The starting design is a 118-residue nanobody (VHH) modelled against a CdiI immunity protein domain-containing protein from Enterobacteriaceae. No binding measurements enter this review; every structure and outcome is computed.

Target sequence: MINKFLDHLMAAYFNQDYDLFGETIEEVMEEYLKCEGPEHAKGLIEDCNNFINRNEDVELEFLNLYRFDFDPSLWGITAKQFLTMISAQACRYLDAEK

Starting nanobody: QVQLVETGGGLVQPGGSLKLSCAASGSTSSIVEMGWYRQAPGKQRELVATMFEDFPTISEDSVKGRFTISRDNAKNTVYLQMNSLKPEDTAVYYCNAVTQTGSFESYWGQGTQVTVSS

Structure prediction before any mutation:
Amino acid sequence: MINKFLDHLMAAYFNQDYDLFGETIEEVMEEYLKCEGPEHAKGLIEDCNNFINRNEDVELEFLNLYRFDFDPSLWGITAKQFLTMISAQACRYLDAEK
Amino acid sequence: QVQLVETGGGLVQPGGSLKLSCAASGSTSSIVEMGWYRQAPGKQRELVATMFEDFPTISEDSVKGRFTISRDNAKNTVYLQMNSLKPEDTAVYYCNAVTQTGSFESYWGQGTQVTVSS
């Protein structure tokens, strides 16, 4: 299953009801990491890294897969910036858990 | 390979101010985010603030309006301006950087002590 962890994040946390988990990307991610834990953080980091590196047009592919869940342009960022931001937060989470 | 050096910690009275600096060296072109964490004795390390490009985030309501993160891109340096300091802000403050090359990796400084007491 390609993008298993990213798909879950987008469908469950960054959908039309995302404001139940926070008002910012960071706040939503904080709830995700708290609820799902380190295994999901590791998988998410891998999925995001692979997404960025394997797709010739990251913006188009993100739109094709997730346009009904979340639109990064509403926060003034690109999909690549979004994926980088959430990966960075997950990396820090994993370091803090050790 | 990134090395981080924190400076600016010290002893200050309640209501005082400090400005922390974190200078990054090494493979700094791969840094995608920098930030500040703190750890008080007997407590878990907690996020204070991060800087992703031009998007600062302050983690805690108790520090909002008192702490500000900023960045000097030319020096690969982030700052934490801490105003109206309280005894509960006493902690070791750690700088963190995340890099992206073939994977995402995280790096930590050794920390700088901030002590707020009369």
């Amino acid at each position: 299953m390609i993008n298993k962890f990213l798909d879950h994040l987008m469908a469950a946390y960054f959908n039309q009801d995302y404001d139940l988990f926070g008002e910012t990307i960071e706040e939503v991610m904080e709830e995700y990491l708290k609820c799902e834990g380190p295994e999901h953080a590791k998988g998410l980091i891998e999925d995001c890294n692979n997404f960025i590196n394997r797709n010739e047009d990251v913006e188009l592919e993100f739109l094709n897969l997730y346009r009904f869940d979340f639109d990064p342009s509403l926060w003034g960022i690109t999909a690549k910036q979004f994926l980088t931001m959430i990966s960075a937060q997950a990396c820090r989470y994993l370091d803090a858990e050790k | 390979q990134v090395q981080l050096v924190e400076t600016g910690g010290g002893l200050v009275q309640p209501g005082g101010s400090l400005k922390l600096s974190c200078a990054a060296s090494g493979s700094t072109s791969s840094i995608v985010e920098m930030g500040w964490y703190r750890q008080a004795p007997g407590k878990q390390r907690e996020l204070v603030a991060t800087m992703f490009e031009d998007f600062p985030t302050i983690s805690e309501d108790s520090v909002k309006g008192r702490f500000t993160i900023s960045r000097d891109n030319a020096k690969n340096t982030v700052y934490l301006q801490m105003n109206s300091l309280k005894p509960e802000d006493t902690a070791v403050y750690y700088c963190n950087a995340v890099t992206q090359t073939g994977s995402f990796e995280s790096y930590w400084g050794q920390g700088t002590q901030v002590t707020v007491s009369s």

Residues are numbered sequentially along each chain, not by an antibody scheme. The nanobody sits on a largely helical surface. In CDR1, V32 rests on target T84, while E33 touches A88 and forms a salt bridge with R92. In CDR2, F52 lies across target Q81, T84 and M85, and E53 and T57 hydrogen-bond to Q81 and E26, respectively.

In CDR3, V98 meets target A88, F104 covers I45, N49, T84 and S87, and Q100 and the G102 backbone hydrogen-bond to N49. Binder Y37 and N96 lean on target R92, and S106 and W108 hydrogen-bond to D95. Each variant below is built on the baseline, the best design up to that point, and compared with it.

## Variant 1: position 103

In comparison to the baseline, the binder carrying S103→A shows no real change in predicted affinity. This CDR3 serine only grazes target N49, so its hydroxyl probably contributes little. The variant has no reliable pose, however, which leaves that reading tentative. S103 stays.

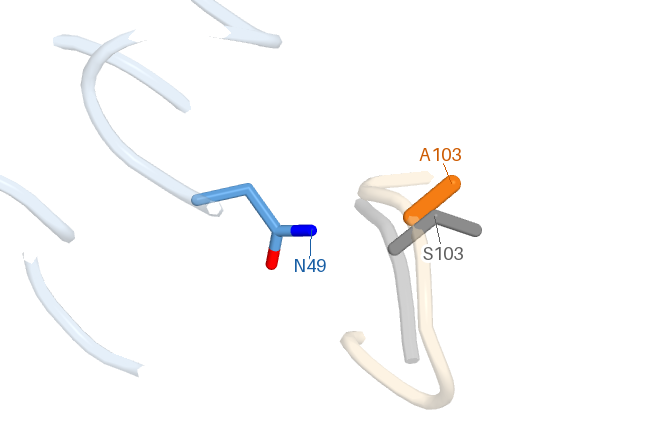
S103→A beside target N49, with the old side chain in gray, the new one in orange and target residues in blue. Here and below, any dashes link polar atoms that lie close in one sampled model; the discussion ignores those that don't recur across predictions.

## Variant 2: positions 103 and 106

It seems that S103→V/S106→T is inconsequential for predicted binding. Valine brushes target N49 as lightly as serine does. Further along CDR3, threonine preserves the hydrogen bond to target D95 and, with its extra methyl group, adds packing against C91 and D95. That brings no net benefit in this pair, and neither substitution is kept.

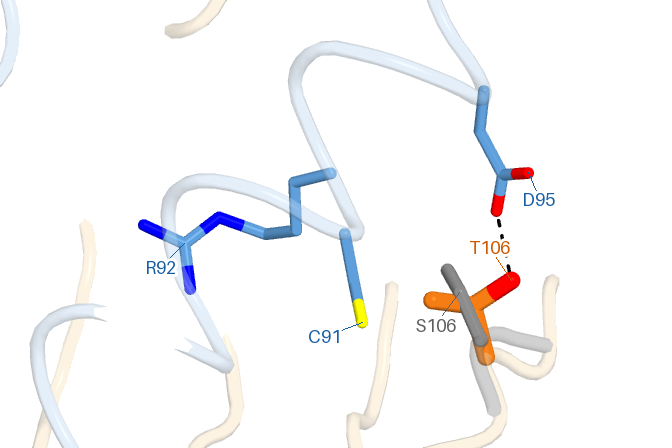
S106→T with target C91, R92 and D95.

## Variant 3: positions 33 and 106

Introducing E33→K/S106→K decreases the computed affinity. In the baseline, E33 pairs with target R92 and S106 hydrogen-bonds to D95; the new lysines cannot be placed with confidence. A positive charge facing R92 would trade attraction for repulsion, a plausible cause, although K106 may share the blame. The baseline stands.

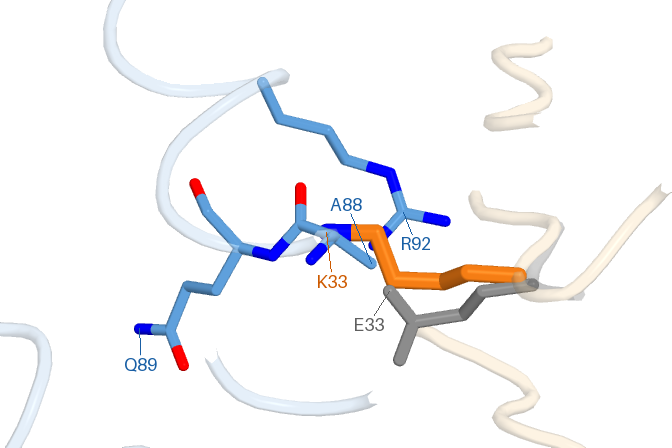
E33→K, with the variant laid onto the earlier design's pose, near target A88, Q89 and R92.

## Variant 4: position 100

With Q100→R in place, binding is predicted to be stronger than for the baseline. The CDR3 glutamine hydrogen-bonds only to target N49. Arginine retains that bond, adds others to the N49 backbone and to N53, and lies against I52. The likely advantage is a longer side chain that offers a hydrocarbon stem to the isoleucine and several donors to the asparagines. R100 joins the baseline.

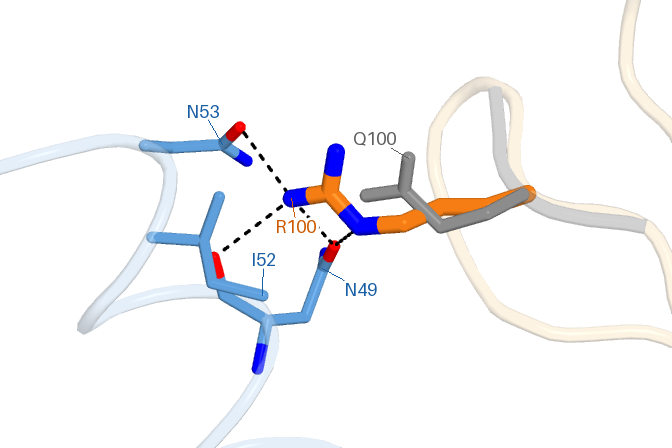
Q100→R with target N49, I52 and N53.

## Variant 5: position 55

F55→I leaves the modelled affinity about level. The CDR2 phenylalanine rests on I77 in a target loop, whereas the smaller isoleucine only skims I77 and Q81. Elsewhere, binder S106 gains packing on target D95, binder D61 approaches the like-charged target E27, and R100 loses its bond to the N49 backbone. Either these shifts cancel or the ring matters little. F55 is retained.

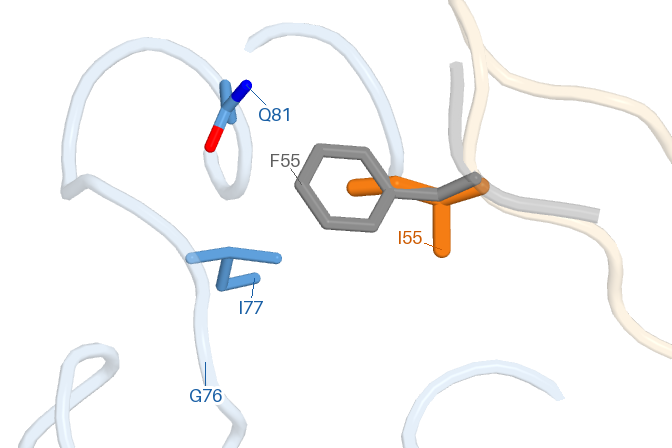
F55→I with target G76, I77 and Q81.

## Variant 6: position 52

Compared with the baseline, the F52→Y binder shows a loss of predicted affinity. The CDR2 phenylalanine spans target Q81, T84 and M85, and the tyrosine version yields no trustworthy pose. Since the two differ only by a hydroxyl, the site may lack room or a bonding partner for that group. F52 stays.

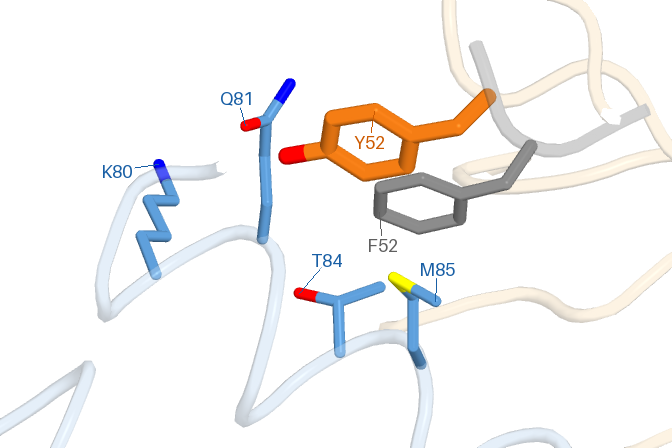
F52→Y with target K80, Q81, T84 and M85.

## Variant 7: position 106

S106→G appears strongly unfavorable to predicted binding. Glycine has no side chain to hydrogen-bond with target D95, and it may also loosen the end of CDR3. The complex is too uncertain to separate these explanations, and the substitution is dropped.

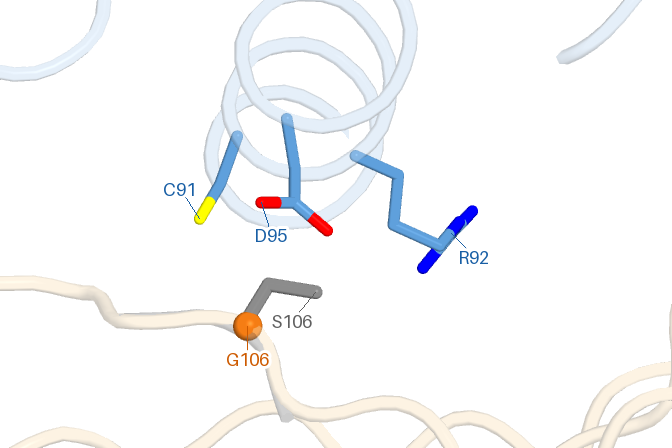
S106→G with target C91, R92 and D95.

## Variant 8: positions 102 and 106

Introducing G102→T/S106→M greatly increases the computed affinity. T102 keeps glycine's backbone hydrogen bond to target N49. M106 gives up serine's bond to D95 and instead lies along target C91, R92 and D95. Meanwhile, binder Y37 and N96 lose contact with R92, and R100 loses its bond to the N49 backbone.

Methionine's flexible, nonpolar chain may suit the cysteine and the hydrocarbon portions of the charged residues, while threonine may stiffen the loop. Neither is tested alone, so the credit belongs to the pair. Both enter the baseline.

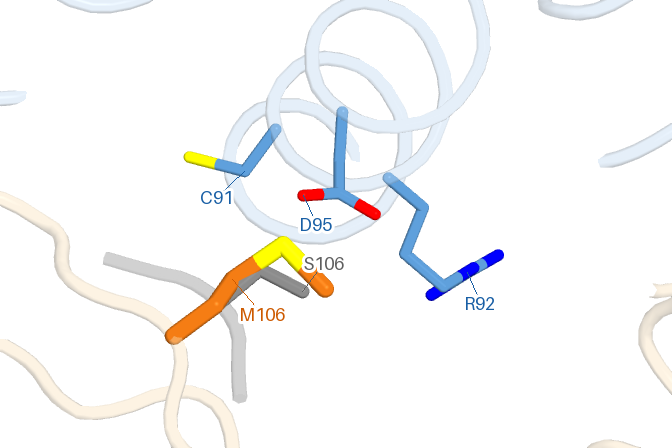
S106→M with target C91, R92 and D95.

## Variant 9: positions 55 and 106

With F55→Y/M106→L in place, modelled binding is weaker than for the baseline. Y55 still rests on target I77, and it adds contact with M85 and a hydrogen bond to the G76 backbone. Binder E53 and T57 also gain packing on target Q81 and E26, respectively. L106 keeps C91 and D95 but no longer touches R92. Leucine's shorter reach could outweigh the new contacts, though the tyrosine cannot be cleared. Neither is adopted.

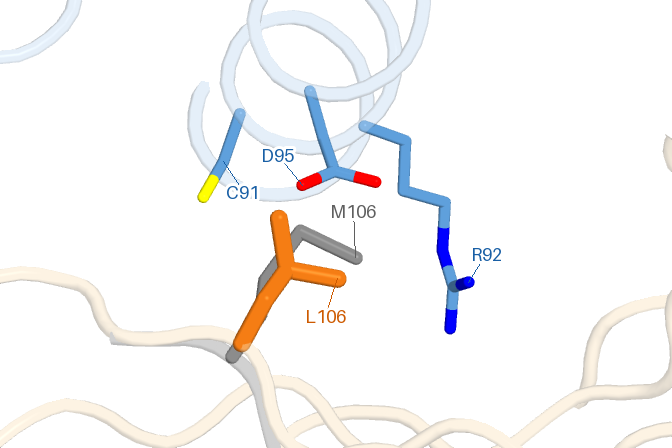
M106→L with target C91, R92 and D95.

## Variant 10: position 52

F52→G produces a large drop in predicted affinity. It removes the whole side chain covering target Q81, T84 and M85, and no dependable pose emerges. Together with the tyrosine result, this suggests that the patch needs filling and is particular about what fills it. The baseline is unchanged.

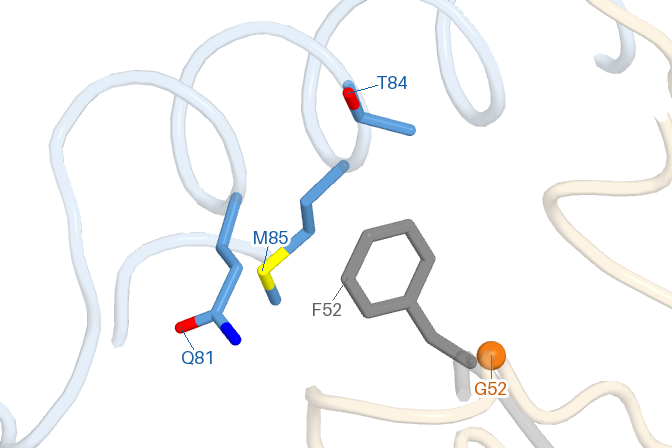
F52→G with target Q81, T84 and M85.

## Variant 11: positions 98 and 104

Relative to the baseline, the binder carrying V98→I/F104→R shows a severe loss of computed affinity. Baseline V98 sits on target A88, and F104 covers I45, N49, T84, S87 and, by this stage, C91. The variant's placement is unresolved. Arginine would bring a charge into an uncharged patch, and isoleucine might crowd A88, but their effects cannot be separated. Both are discarded.

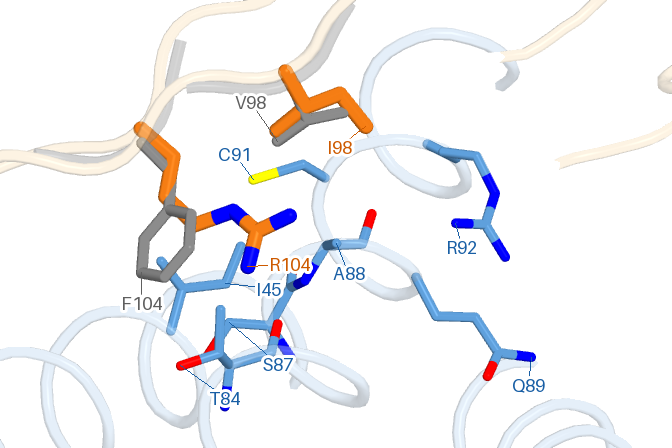
V98→I/F104→R, with the variant laid onto the earlier design's pose, near target I45, T84, S87, A88, Q89, C91 and R92.

## Variant 12: position 32

It seems that V32→Y is highly unfavorable to predicted binding. This CDR1 valine touches target T84, as do binder F52 and F104. A tyrosine ring may be too large for that shared space, although there is no convincing pose to confirm a clash. V32 remains.

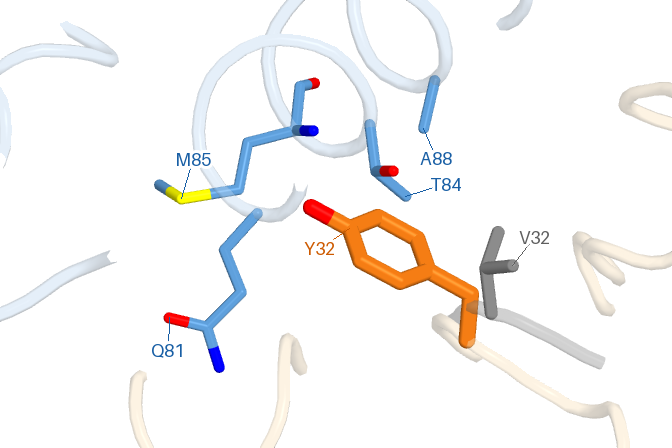
V32→Y with target Q81, T84, M85 and A88.

## Variant 13: position 104

Introducing F104→L sharply lowers the modelled affinity. The variant cannot be positioned reliably, but leucine presumably covers less of target I45, N49, T84, S87 and C91 than the flat ring does. This isolated substitution suggests that nonpolar character alone is insufficient, and that losing the ring could also account for variant 11. F104 is kept.

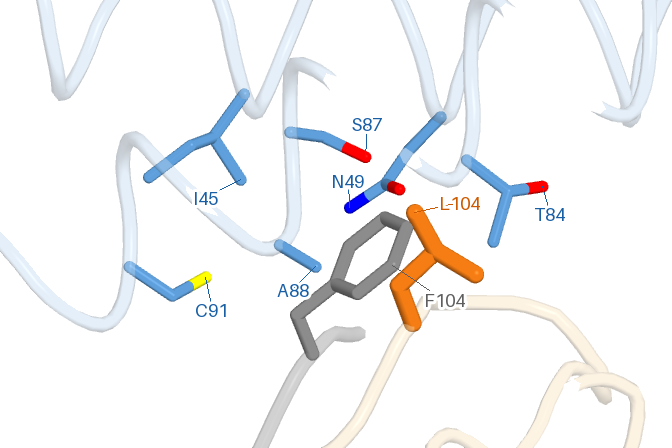
F104→L with target I45, N49, T84, S87, A88 and C91.

## Variant 14: positions 52 and 100

With F52→L/R100→L in place, binding is expected to be far weaker than for the baseline. L52 still touches target Q81, T84 and M85, and binder Y37 regains contact with R92. L100 keeps the packing on I52 but cannot form arginine's hydrogen bonds to N49 and N53. Those lost bonds are the most visible cause, though leucine may also fill position 52 less well. Neither substitution goes forward.

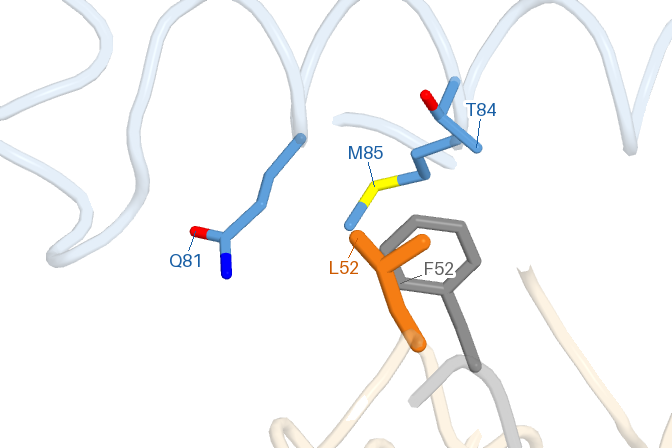
F52→L with target Q81, T84 and M85.

## Variant 15: position 50

T50→L raises the predicted affinity. Both the old and new CDR2 side chains lie against target R92. Elsewhere, binder R100 gains packing on N49 but comes near the like-charged target K80. Leucine may fit the hydrocarbon stem of R92 better, yet the contacts do not clearly explain the gain. L50 enters the baseline.

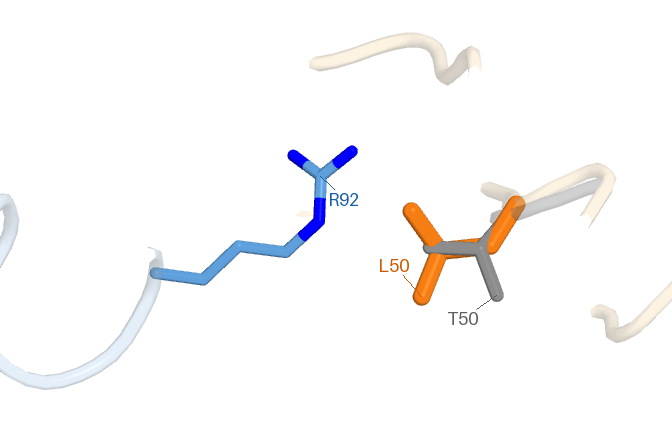
T50→L with target R92.

## Variant 16: positions 50 and 103

In comparison to the baseline, the binder carrying L50→T/S103→V shows essentially unchanged predicted affinity. T50 still meets target R92, V103 only grazes N49, and binder E33 recovers contact with A88. Reverting position 50 might be expected to cost something, so either valine compensates or leucine's advantage is less secure than it first appears. The baseline keeps L50 and S103.

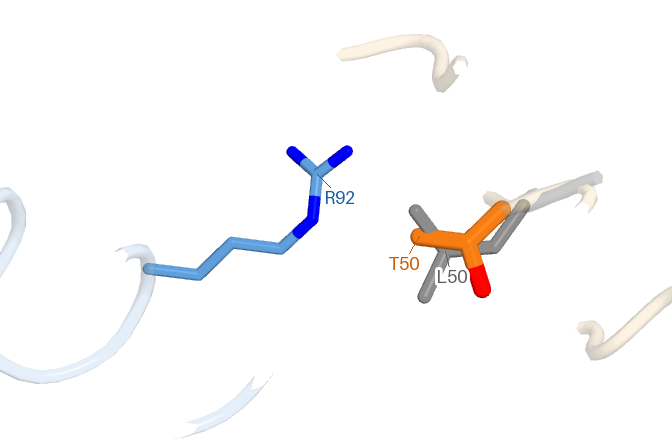
L50→T with target R92.

## The resulting design

The best design overall is variant 15, carrying T50→L/Q100→R/G102→T/S106→M. Its predicted binding is far better than that of the start, and its interface is modelled with confidence.

Final nanobody: QVQLVETGGGLVQPGGSLKLSCAASGSTSSIVEMGWYRQAPGKQRELVALMFEDFPTISEDSVKGRFTISRDNAKNTVYLQMNSLKPEDTAVYYCNAVTRTTSFEMYWGQGTQVTVSS

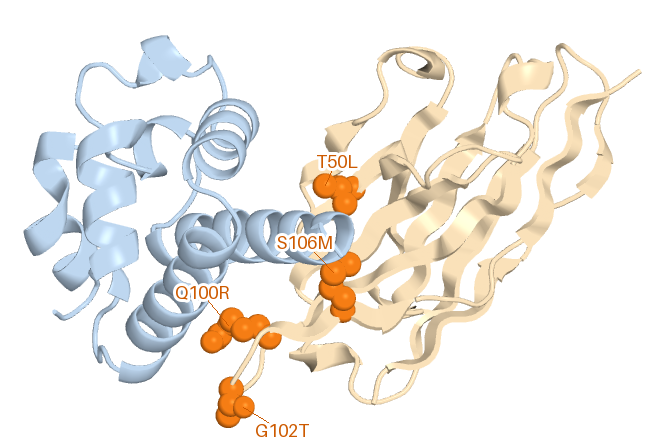
The whole final complex, with the target in pale blue, the binder in pale orange and the side chains that differ from the start as orange spheres.

## What this target wants

The predictions favor phenylalanine at binder positions 52 and 104, on either side of target T84, with a compact valine at 32. At 100 they favor arginine, which reaches target N49, I52 and N53. Around target R92 they favor the E33 salt bridge and methionine at 106, although the evidence for E33 comes from a double substitution and M106 is supported only together with T102. The preference for L50 is less certain, and positions 55 and 103 look more tolerant.

The computed results argue against shrinking either central phenylalanine, adding a hydroxyl to F52, placing a bulky ring at 32 or using glycine at 106. Paired substitutions also caution against a positive charge at 33 or 104 and a purely nonpolar residue at 100.